# Mutations in a nanobody against a Corynebacterium peptide ABC transporter

Target, a peptide ABC transporter from Corynebacterium (possibly a single domain): MALERLTVKLHDGAVFYFNAGAALGDPSSRLDLLRDAVDTDSLFRSPDINGNMRQFLGSEVSNYHLD

Starting nanobody, numbered sequentially along the chain: QVQLVETGGGLVQPGGSLRLSCTASGFTFRFYGMNWVRQAPGKGLEWLSGIDHDGDSTYYADSVKGRFTISRDNAKNTLYLQMNSLQPDDTAVYFCAKSRILIDDDFGDISGLNYWGQGTQVTVSS

This is the structural model for those sequences.
């Protein structure tokens, strides 16, 4: 499996890590979901890499990238 | 930029039917739940129906259950509302609206809708 960790940093300094794999059972990645949420100020809601549920509005995101 | 455009409104006699369409752009349509809401003359907003991101679950207000059917076509970025057995008190402006929440949604509450169309007028009258 390729390395697919999505790193999200919020404006308040919080940093979260997600598996970047498909979230909807299609080829879409969590990166695609996050980008859409940032672009439309929608609520991103996903378990992080440890299984803890995280949520935030797209407007709270400072930056994001894949590792 | 998010756009929702409703079409299919018009004048219909009591007992008649109409099918509304809502074409979406500026966001990834298949990621979000979608909703129909109406506003009758001089009244507040009334949530009517919702459908989850993939169309597997549908939800209806009691006032329209059994008469209205929500559906979506994710390949065409289009939401539909089939309205049957229309009565004069169904006269309203009908809006489609996008859920703010990706994937999972709590349908029935208009406070979670972040983008709305301009609406299409439905008039039920002899």
């Amino acid at each position: 499996m390729a390395l697919e960790r999505l790193t999200v940093k919020l404006h308040d300094g919080a940093v979260f890590y997600f598996n970047a794999g498909a979230a909807l059972g299609d080829p879409s990645s969590r990166l695609d979901l996050l980008r859409d949420a940032v672009d439309t100020d929608s609520l991103f809601r996903s378990p992080d890499i440890n299984g803890n549920m995280r949520q935030f509005l797209g407007s709270e995101v400072s930056n994001y990238h894949l590792d | 930029q998010v756009q929702l455009v409703e079409t299919g409104g018009g004048l219909v006699q009591p007992g008649g039917s109409l099918r509304l369409s809502c074409t979406a752009s500026g966001f990834t349509f298949r990621f979000y739940g979608m909703n129909w809401v109406r506003q009758a003359p001089g009244k507040g907003l009334e949530w009517l129906s919702g459908i989850d991101h993939d169309g597997d679950s549908t939800y209806y207000a009691d006032s329209v259950k059994g008469r209205f059917t929500i559906s979506r076509d994710n390949a065409k970025n289009t939401l539909y509302l089939q309205m049957n057995s229309l009565q004069p008190d169904d006269t309203a402006v009908y809006f489609c609206a996008k859920s703010r929440i990706l994937i999972d949604d709590d349908f029935g509450d208009i406070s979670g809708l972040n983008y709305w169309g301009q609406g299409t007028q439905v008039t039920v009258s002899s």

The structures and binding effects described here, however plausible, are computed predictions rather than measurements.

1. The predicted verdict on R100→V is weaker binding than the starting design, which is the first reference. In the binder's CDR3 loop, R100 lies against target S42 and L57 and forms a backbone hydrogen bond with target L43. Valine could in principle keep that bond, but the mutant has no reliable pose, so losing the long side chain appears costly in this version of the loop.

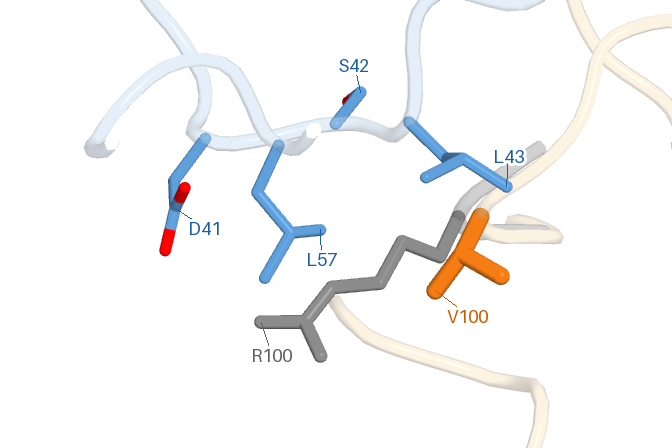
R100→V laid onto the reference pose near target S42, L43 and L57, with the old side chain gray, the new one orange and target residues blue. Each close-up shows one of several predicted models, with close polar atoms joined by dashes; a bond that most other predictions lack is treated as absent in the text.

2. As long as R100→N/L102→E is included, the binder is expected to underperform the reference. Binder L102 also pairs with the backbone of target L43, and its side chain meets target L33 and F44. The mutant cannot be placed with confidence. A carboxylate probably suits those hydrophobic neighbors poorly, although either mutation could be responsible.

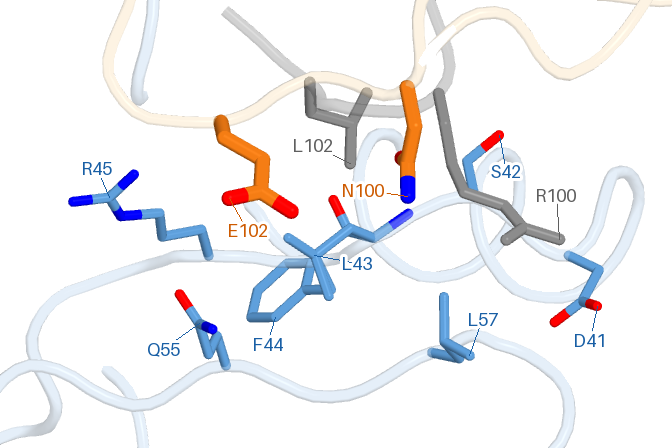
R100→N/L102→E laid onto the reference pose near target S42, L43, F44 and L57.

3. Against the reference, D104→Q likely ties on predicted binding. Aspartate and glutamine at this CDR3 position both merely graze target R45, which suggests that the charge contributes little here. The mutation is not retained.

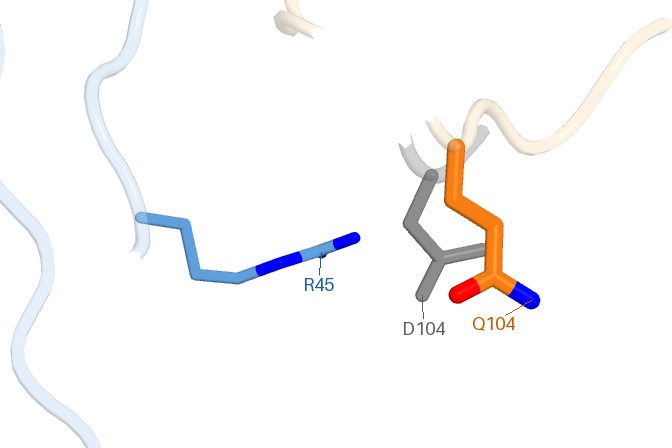
D104→Q beside target R45.

4. For N114→H, the computed verdict is worse binding. Binder N114, late in CDR3, only brushes target T40, D41 and S42, yet the histidine mutant has no dependable bound arrangement. Such faint contacts do not explain the loss.

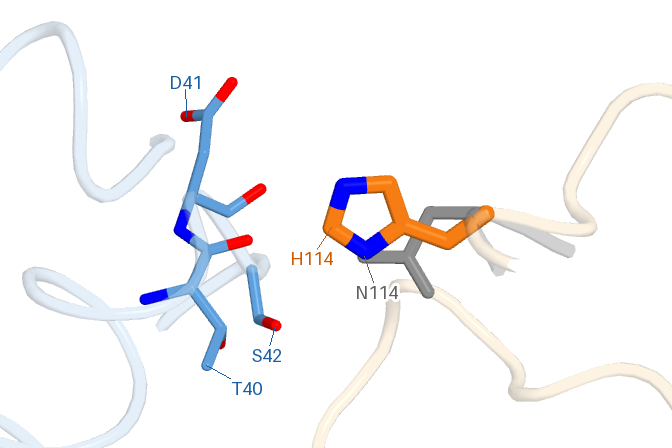
N114→H near target T40, D41 and S42.

5. With T28→N/Y115→Q in place, the binder is predicted to fall short of the reference. T28, in CDR1, hydrogen-bonds to D36 on the target's helix through both backbone and side chain, while Y115, in CDR3, rests on target T40. The mutant's placement is uncertain, and the effects at the two sites cannot be separated.

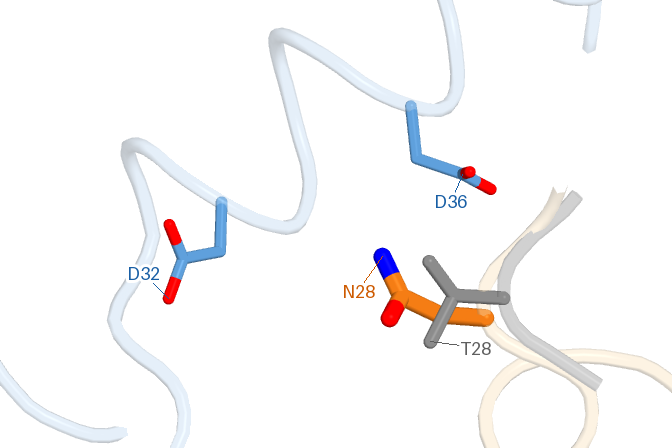
T28→N near target D32 and D36.

6. Against the reference, Y115→L likely loses on modelled binding. Leucine remains hydrophobic but lacks the flat ring and hydroxyl of the tyrosine that covers target T40, and no convincing complex emerges. Hydrophobicity alone seems insufficient beside this partly polar residue.

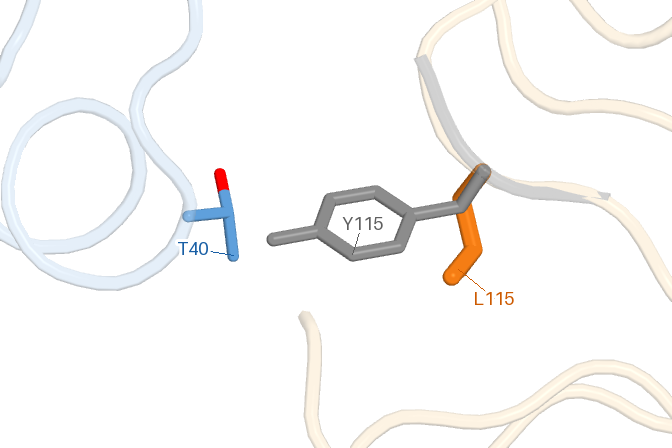
Y115→L laid onto the reference pose beside target T40.

7. The verdict on T28→R is a drop in predicted binding. Arginine might seem a natural partner for target D36, but it replaces a short side chain already hydrogen-bonded there, and the mutant finds no settled position. Together with the asparagine mutant, this suggests that threonine's geometry matters more than general polarity or opposite charge.

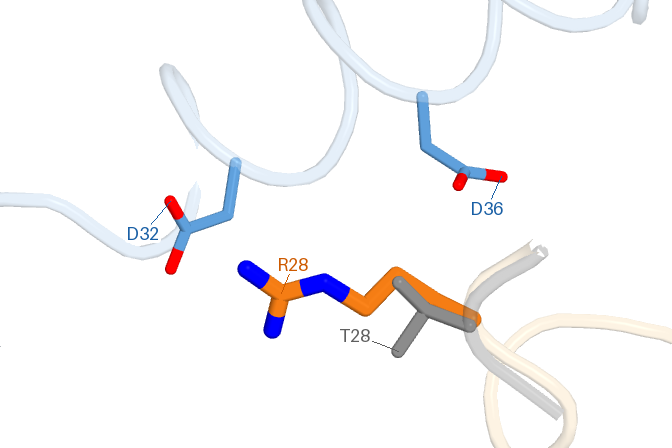
T28→R near target D32 and D36.

8. Carrying H53→K/L102→A, the binder is expected to track the reference closely. In CDR2, lysine packs against target L24, which histidine scarcely reaches. In CDR3, alanine keeps none of leucine's steady contacts with target L33, L43 and F44. A gain may offset a loss, or both may be minor. Neither mutation is carried forward.

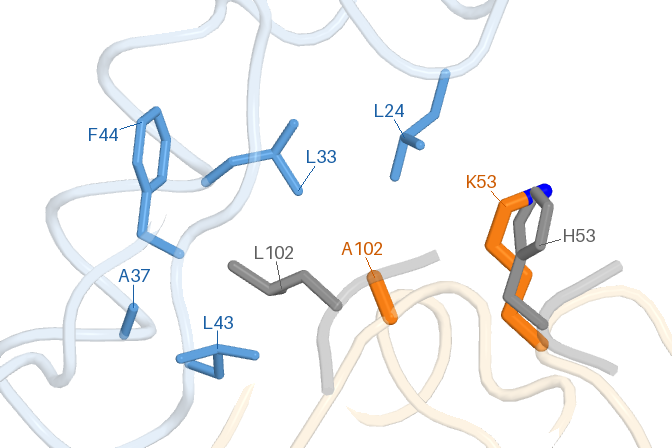
H53→K/L102→A with target L24, L33, L43 and F44.

9. Compared with the reference, I101→D probably loses on predicted binding. Binder I101 lies against L43 on a target strand, and with aspartate the binding mode becomes unclear. A charged group is presumably a poor partner for leucine, which offers nothing to replace the water it displaces.

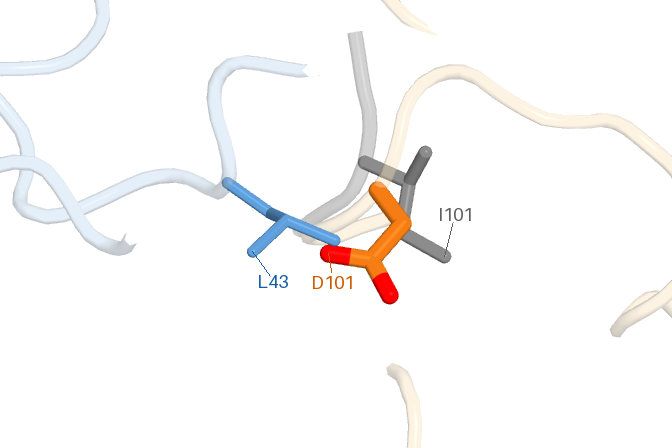
I101→D laid onto the reference pose beside target L43.

10. For R30→Y, the modelled verdict is weaker binding. R30, in CDR1, forms a salt bridge with target D26 and a hydrogen bond with target S28. The mutant yields no trustworthy pose, plausibly because neutral tyrosine cannot supply the charge pairing with this target loop.

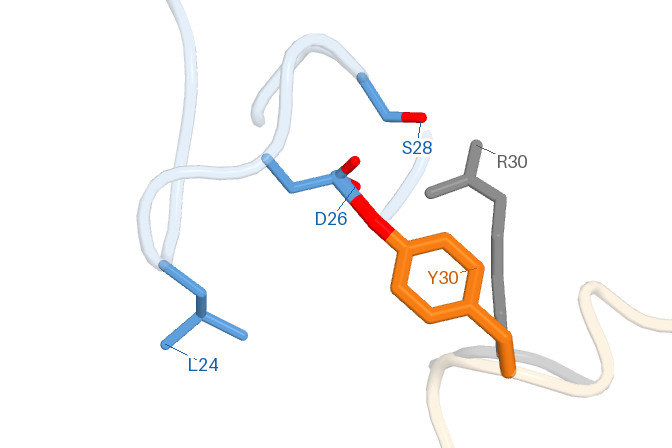
R30→Y near target L24, D26 and S28.

11. As long as it carries R100→Y/I103→V, the binder is predicted to trail the reference. A rigid ring replaces the flexible arginine beside target S42 and L57, and the side chain that meets target L24 is shortened. The new contacts cannot be read reliably, and neither mutation can be blamed alone.

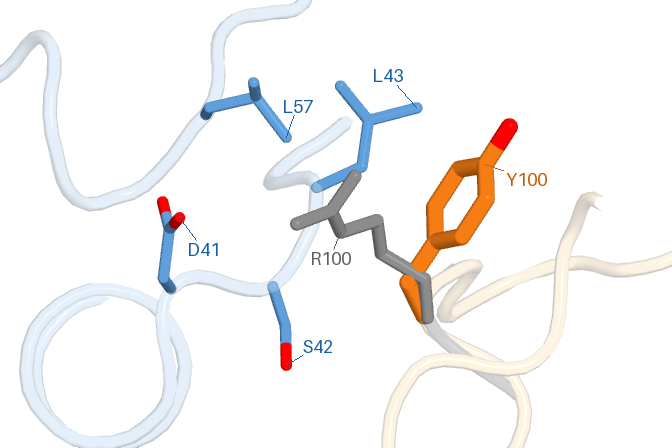
R100→Y laid onto the reference pose near target S42, L43 and L57.

12. Against the reference, I101→A/L102→V wins on predicted binding by a wide margin. Binder A101 still touches target L43. Binder V102 gives up target L33 but keeps the backbone bond to L43 and the packing on F44. Elsewhere, binder R100 gains contact with target L43, and binder Y115 hydrogen-bonds to the backbone of target T40. Smaller side chains may let CDR3 sit more snugly along the strand, though the credit belongs to the pair. This mutant becomes the reference.

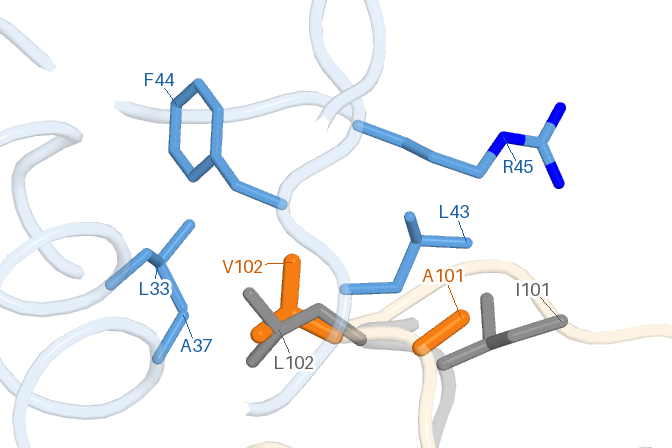
I101→A/L102→V with target L33, L43 and F44.

13. The computed verdict on A101→D is far weaker binding. Aspartate stays against target L43 and even forms a salt bridge with target R45, but binder V102 loses its packing on target F44. As in mutant 9, a carboxylate beside leucine appears costly, and the new ion pair does not seem to repay it.

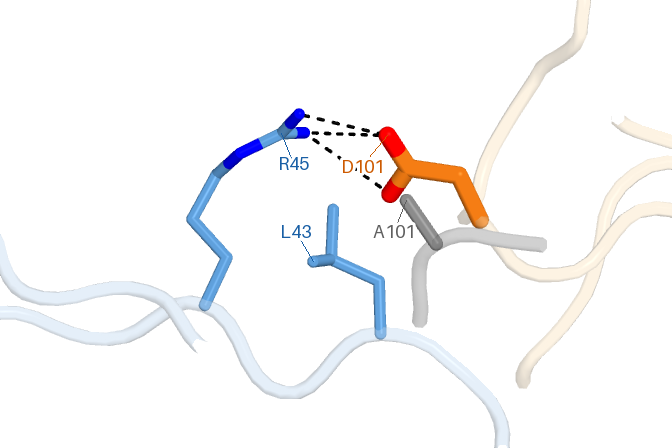
A101→D beside target L43 and R45.

14. With V102→W included, the binder is expected to fall far below the reference. Tryptophan reaches target A23, L24 and L33, but the backbone bond to L43 and the contact with F44 disappear. Binder I103 also loses the contact it makes with target L33 in the reference. The large indole probably forces this part of CDR3 away from the strand.

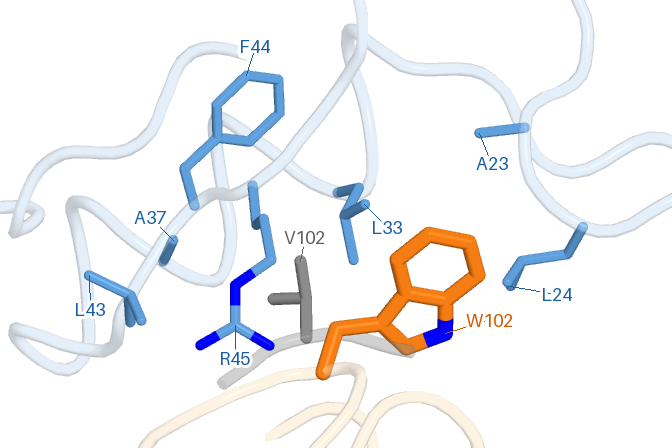
V102→W among target A23, L24, L33, L43 and F44.

15. Against the reference, Y32→F/R100→L loses heavily on modelled binding. Y32, in CDR1, packs against target D36 and S42 and hydrogen-bonds to D36. Phenylalanine removes its hydroxyl, while leucine alters the side chain facing target S42, L43 and L57. No pose is secure. The missing hydrogen bond is a plausible cause, but this pair does not isolate it.

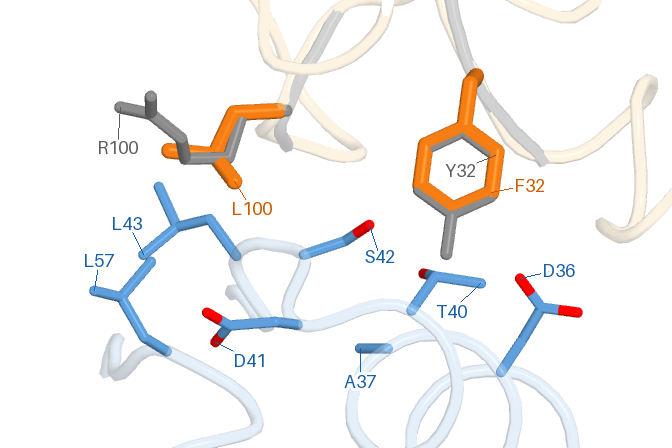
Y32→F/R100→L laid onto the reference pose near target D36, S42, L43 and L57.

16. For Y32→L, the verdict is a large fall in predicted binding. Leucine offers neither a hydroxyl for target D36 nor an aromatic face to lay against D36 and S42, and the complex is left poorly defined. This single mutation points to the tyrosine as an anchor in its own right.

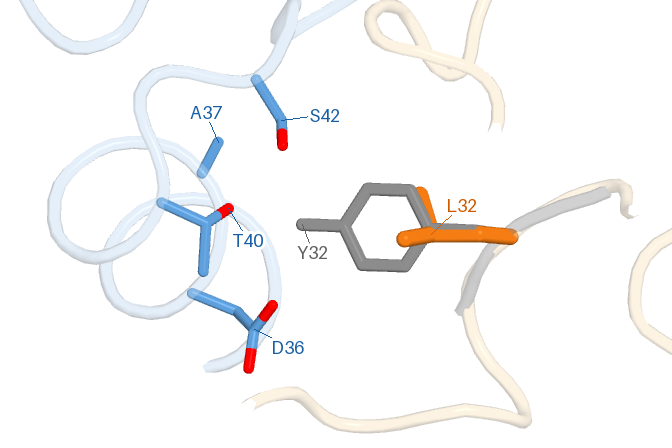
Y32→L laid onto the reference pose near target D36 and S42.

17. With R100→V added, the binder is predicted to outbind the reference. Valine lets go of target L57 but keeps the packing on S42 and L43 and the backbone bond to L43. Its β-branched shape favors an extended backbone, which may help strand pairing. The same mutation is unfavorable in mutant 1, so its benefit apparently depends on the neighboring I101→A/L102→V. It is retained in the new reference.

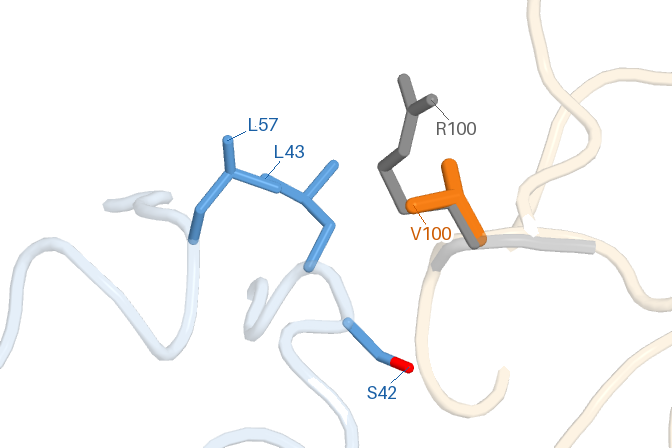
R100→V beside target S42, L43 and L57.

18. Against the reference, I103→L likely wins on computed binding. Leucine preserves the contact with target L33 and adds packing against target D26. Moving the branch one carbon outward may fit the space between the target's loop and helix better without adding volume. This mutant becomes the reference.

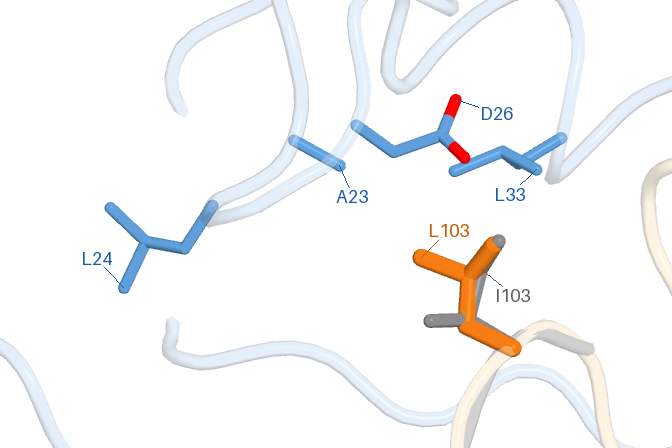
I103→L near target A23, L24, D26 and L33.

19. The predicted verdict on A101→L is weaker binding. Leucine touches target R45 as well as L43, so a wider spread of contacts brings no advantage. Extra bulk may hinder the loop's close approach, in keeping with mutant 12, and alanine stays.

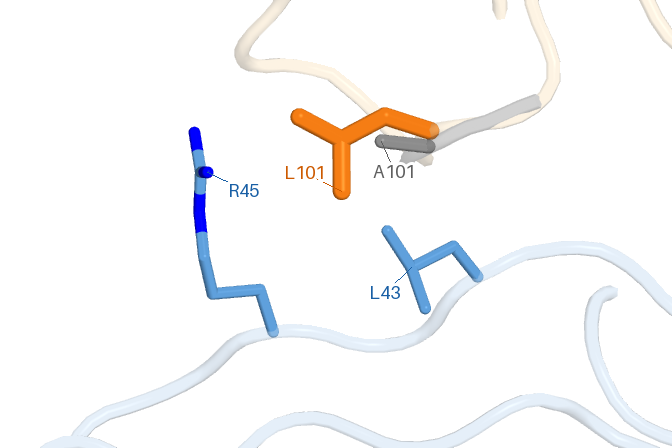
A101→L beside target L43 and R45.

The best design overall is mutant 18, which carries R100→V/I101→A/L102→V/I103→L. Its interface is modelled with confidence, and its predicted binding is far better than that of the starting nanobody.

Final sequence: QVQLVETGGGLVQPGGSLRLSCTASGFTFRFYGMNWVRQAPGKGLEWLSGIDHDGDSTYYADSVKGRFTISRDNAKNTLYLQMNSLQPDDTAVYFCAKSVAVLDDDFGDISGLNYWGQGTQVTVSS

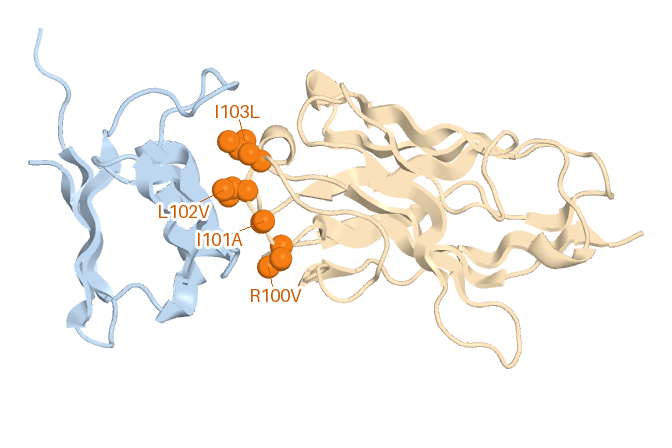
The final complex, with the target pale blue, the binder pale orange and the side chains that differ from the start as orange spheres.

The predictions favor a binder whose CDR3 runs along the target strand, with positions 100 and 102 hydrogen-bonded to the backbone of target L43. Compact nonpolar side chains suit this stretch: alanine at 101 against target L43, valine at 102 against target F44 and, once those two are present, valine at 100. Leucine at 103 extends the packing to target D26 and L33.

Around this core, the predictions favor keeping the polar and aromatic anchors. Binder T28 and Y32 hydrogen-bond to target D36, and binder Y115 to the backbone of target T40. Binder N114 hydrogen-bonds to target S42 in the final model and is preferred to histidine. Binder R30 is preferred to tyrosine in the starting design, although its salt bridge is absent from the final model, where binder H53 bonds to target D26. Binder F31 on the target helix, K98 at target S42 and D105 at target R45 also make contacts, but their preferences are untested.

The changes to avoid, by these predictions, are negative charge or added bulk at binder position 101, a large ring at 102, and replacement of the residues that hydrogen-bond to target D36 and T40. A new salt bridge or broader contact is not expected to help if it costs the pairing with target L43 or the packing on target F44.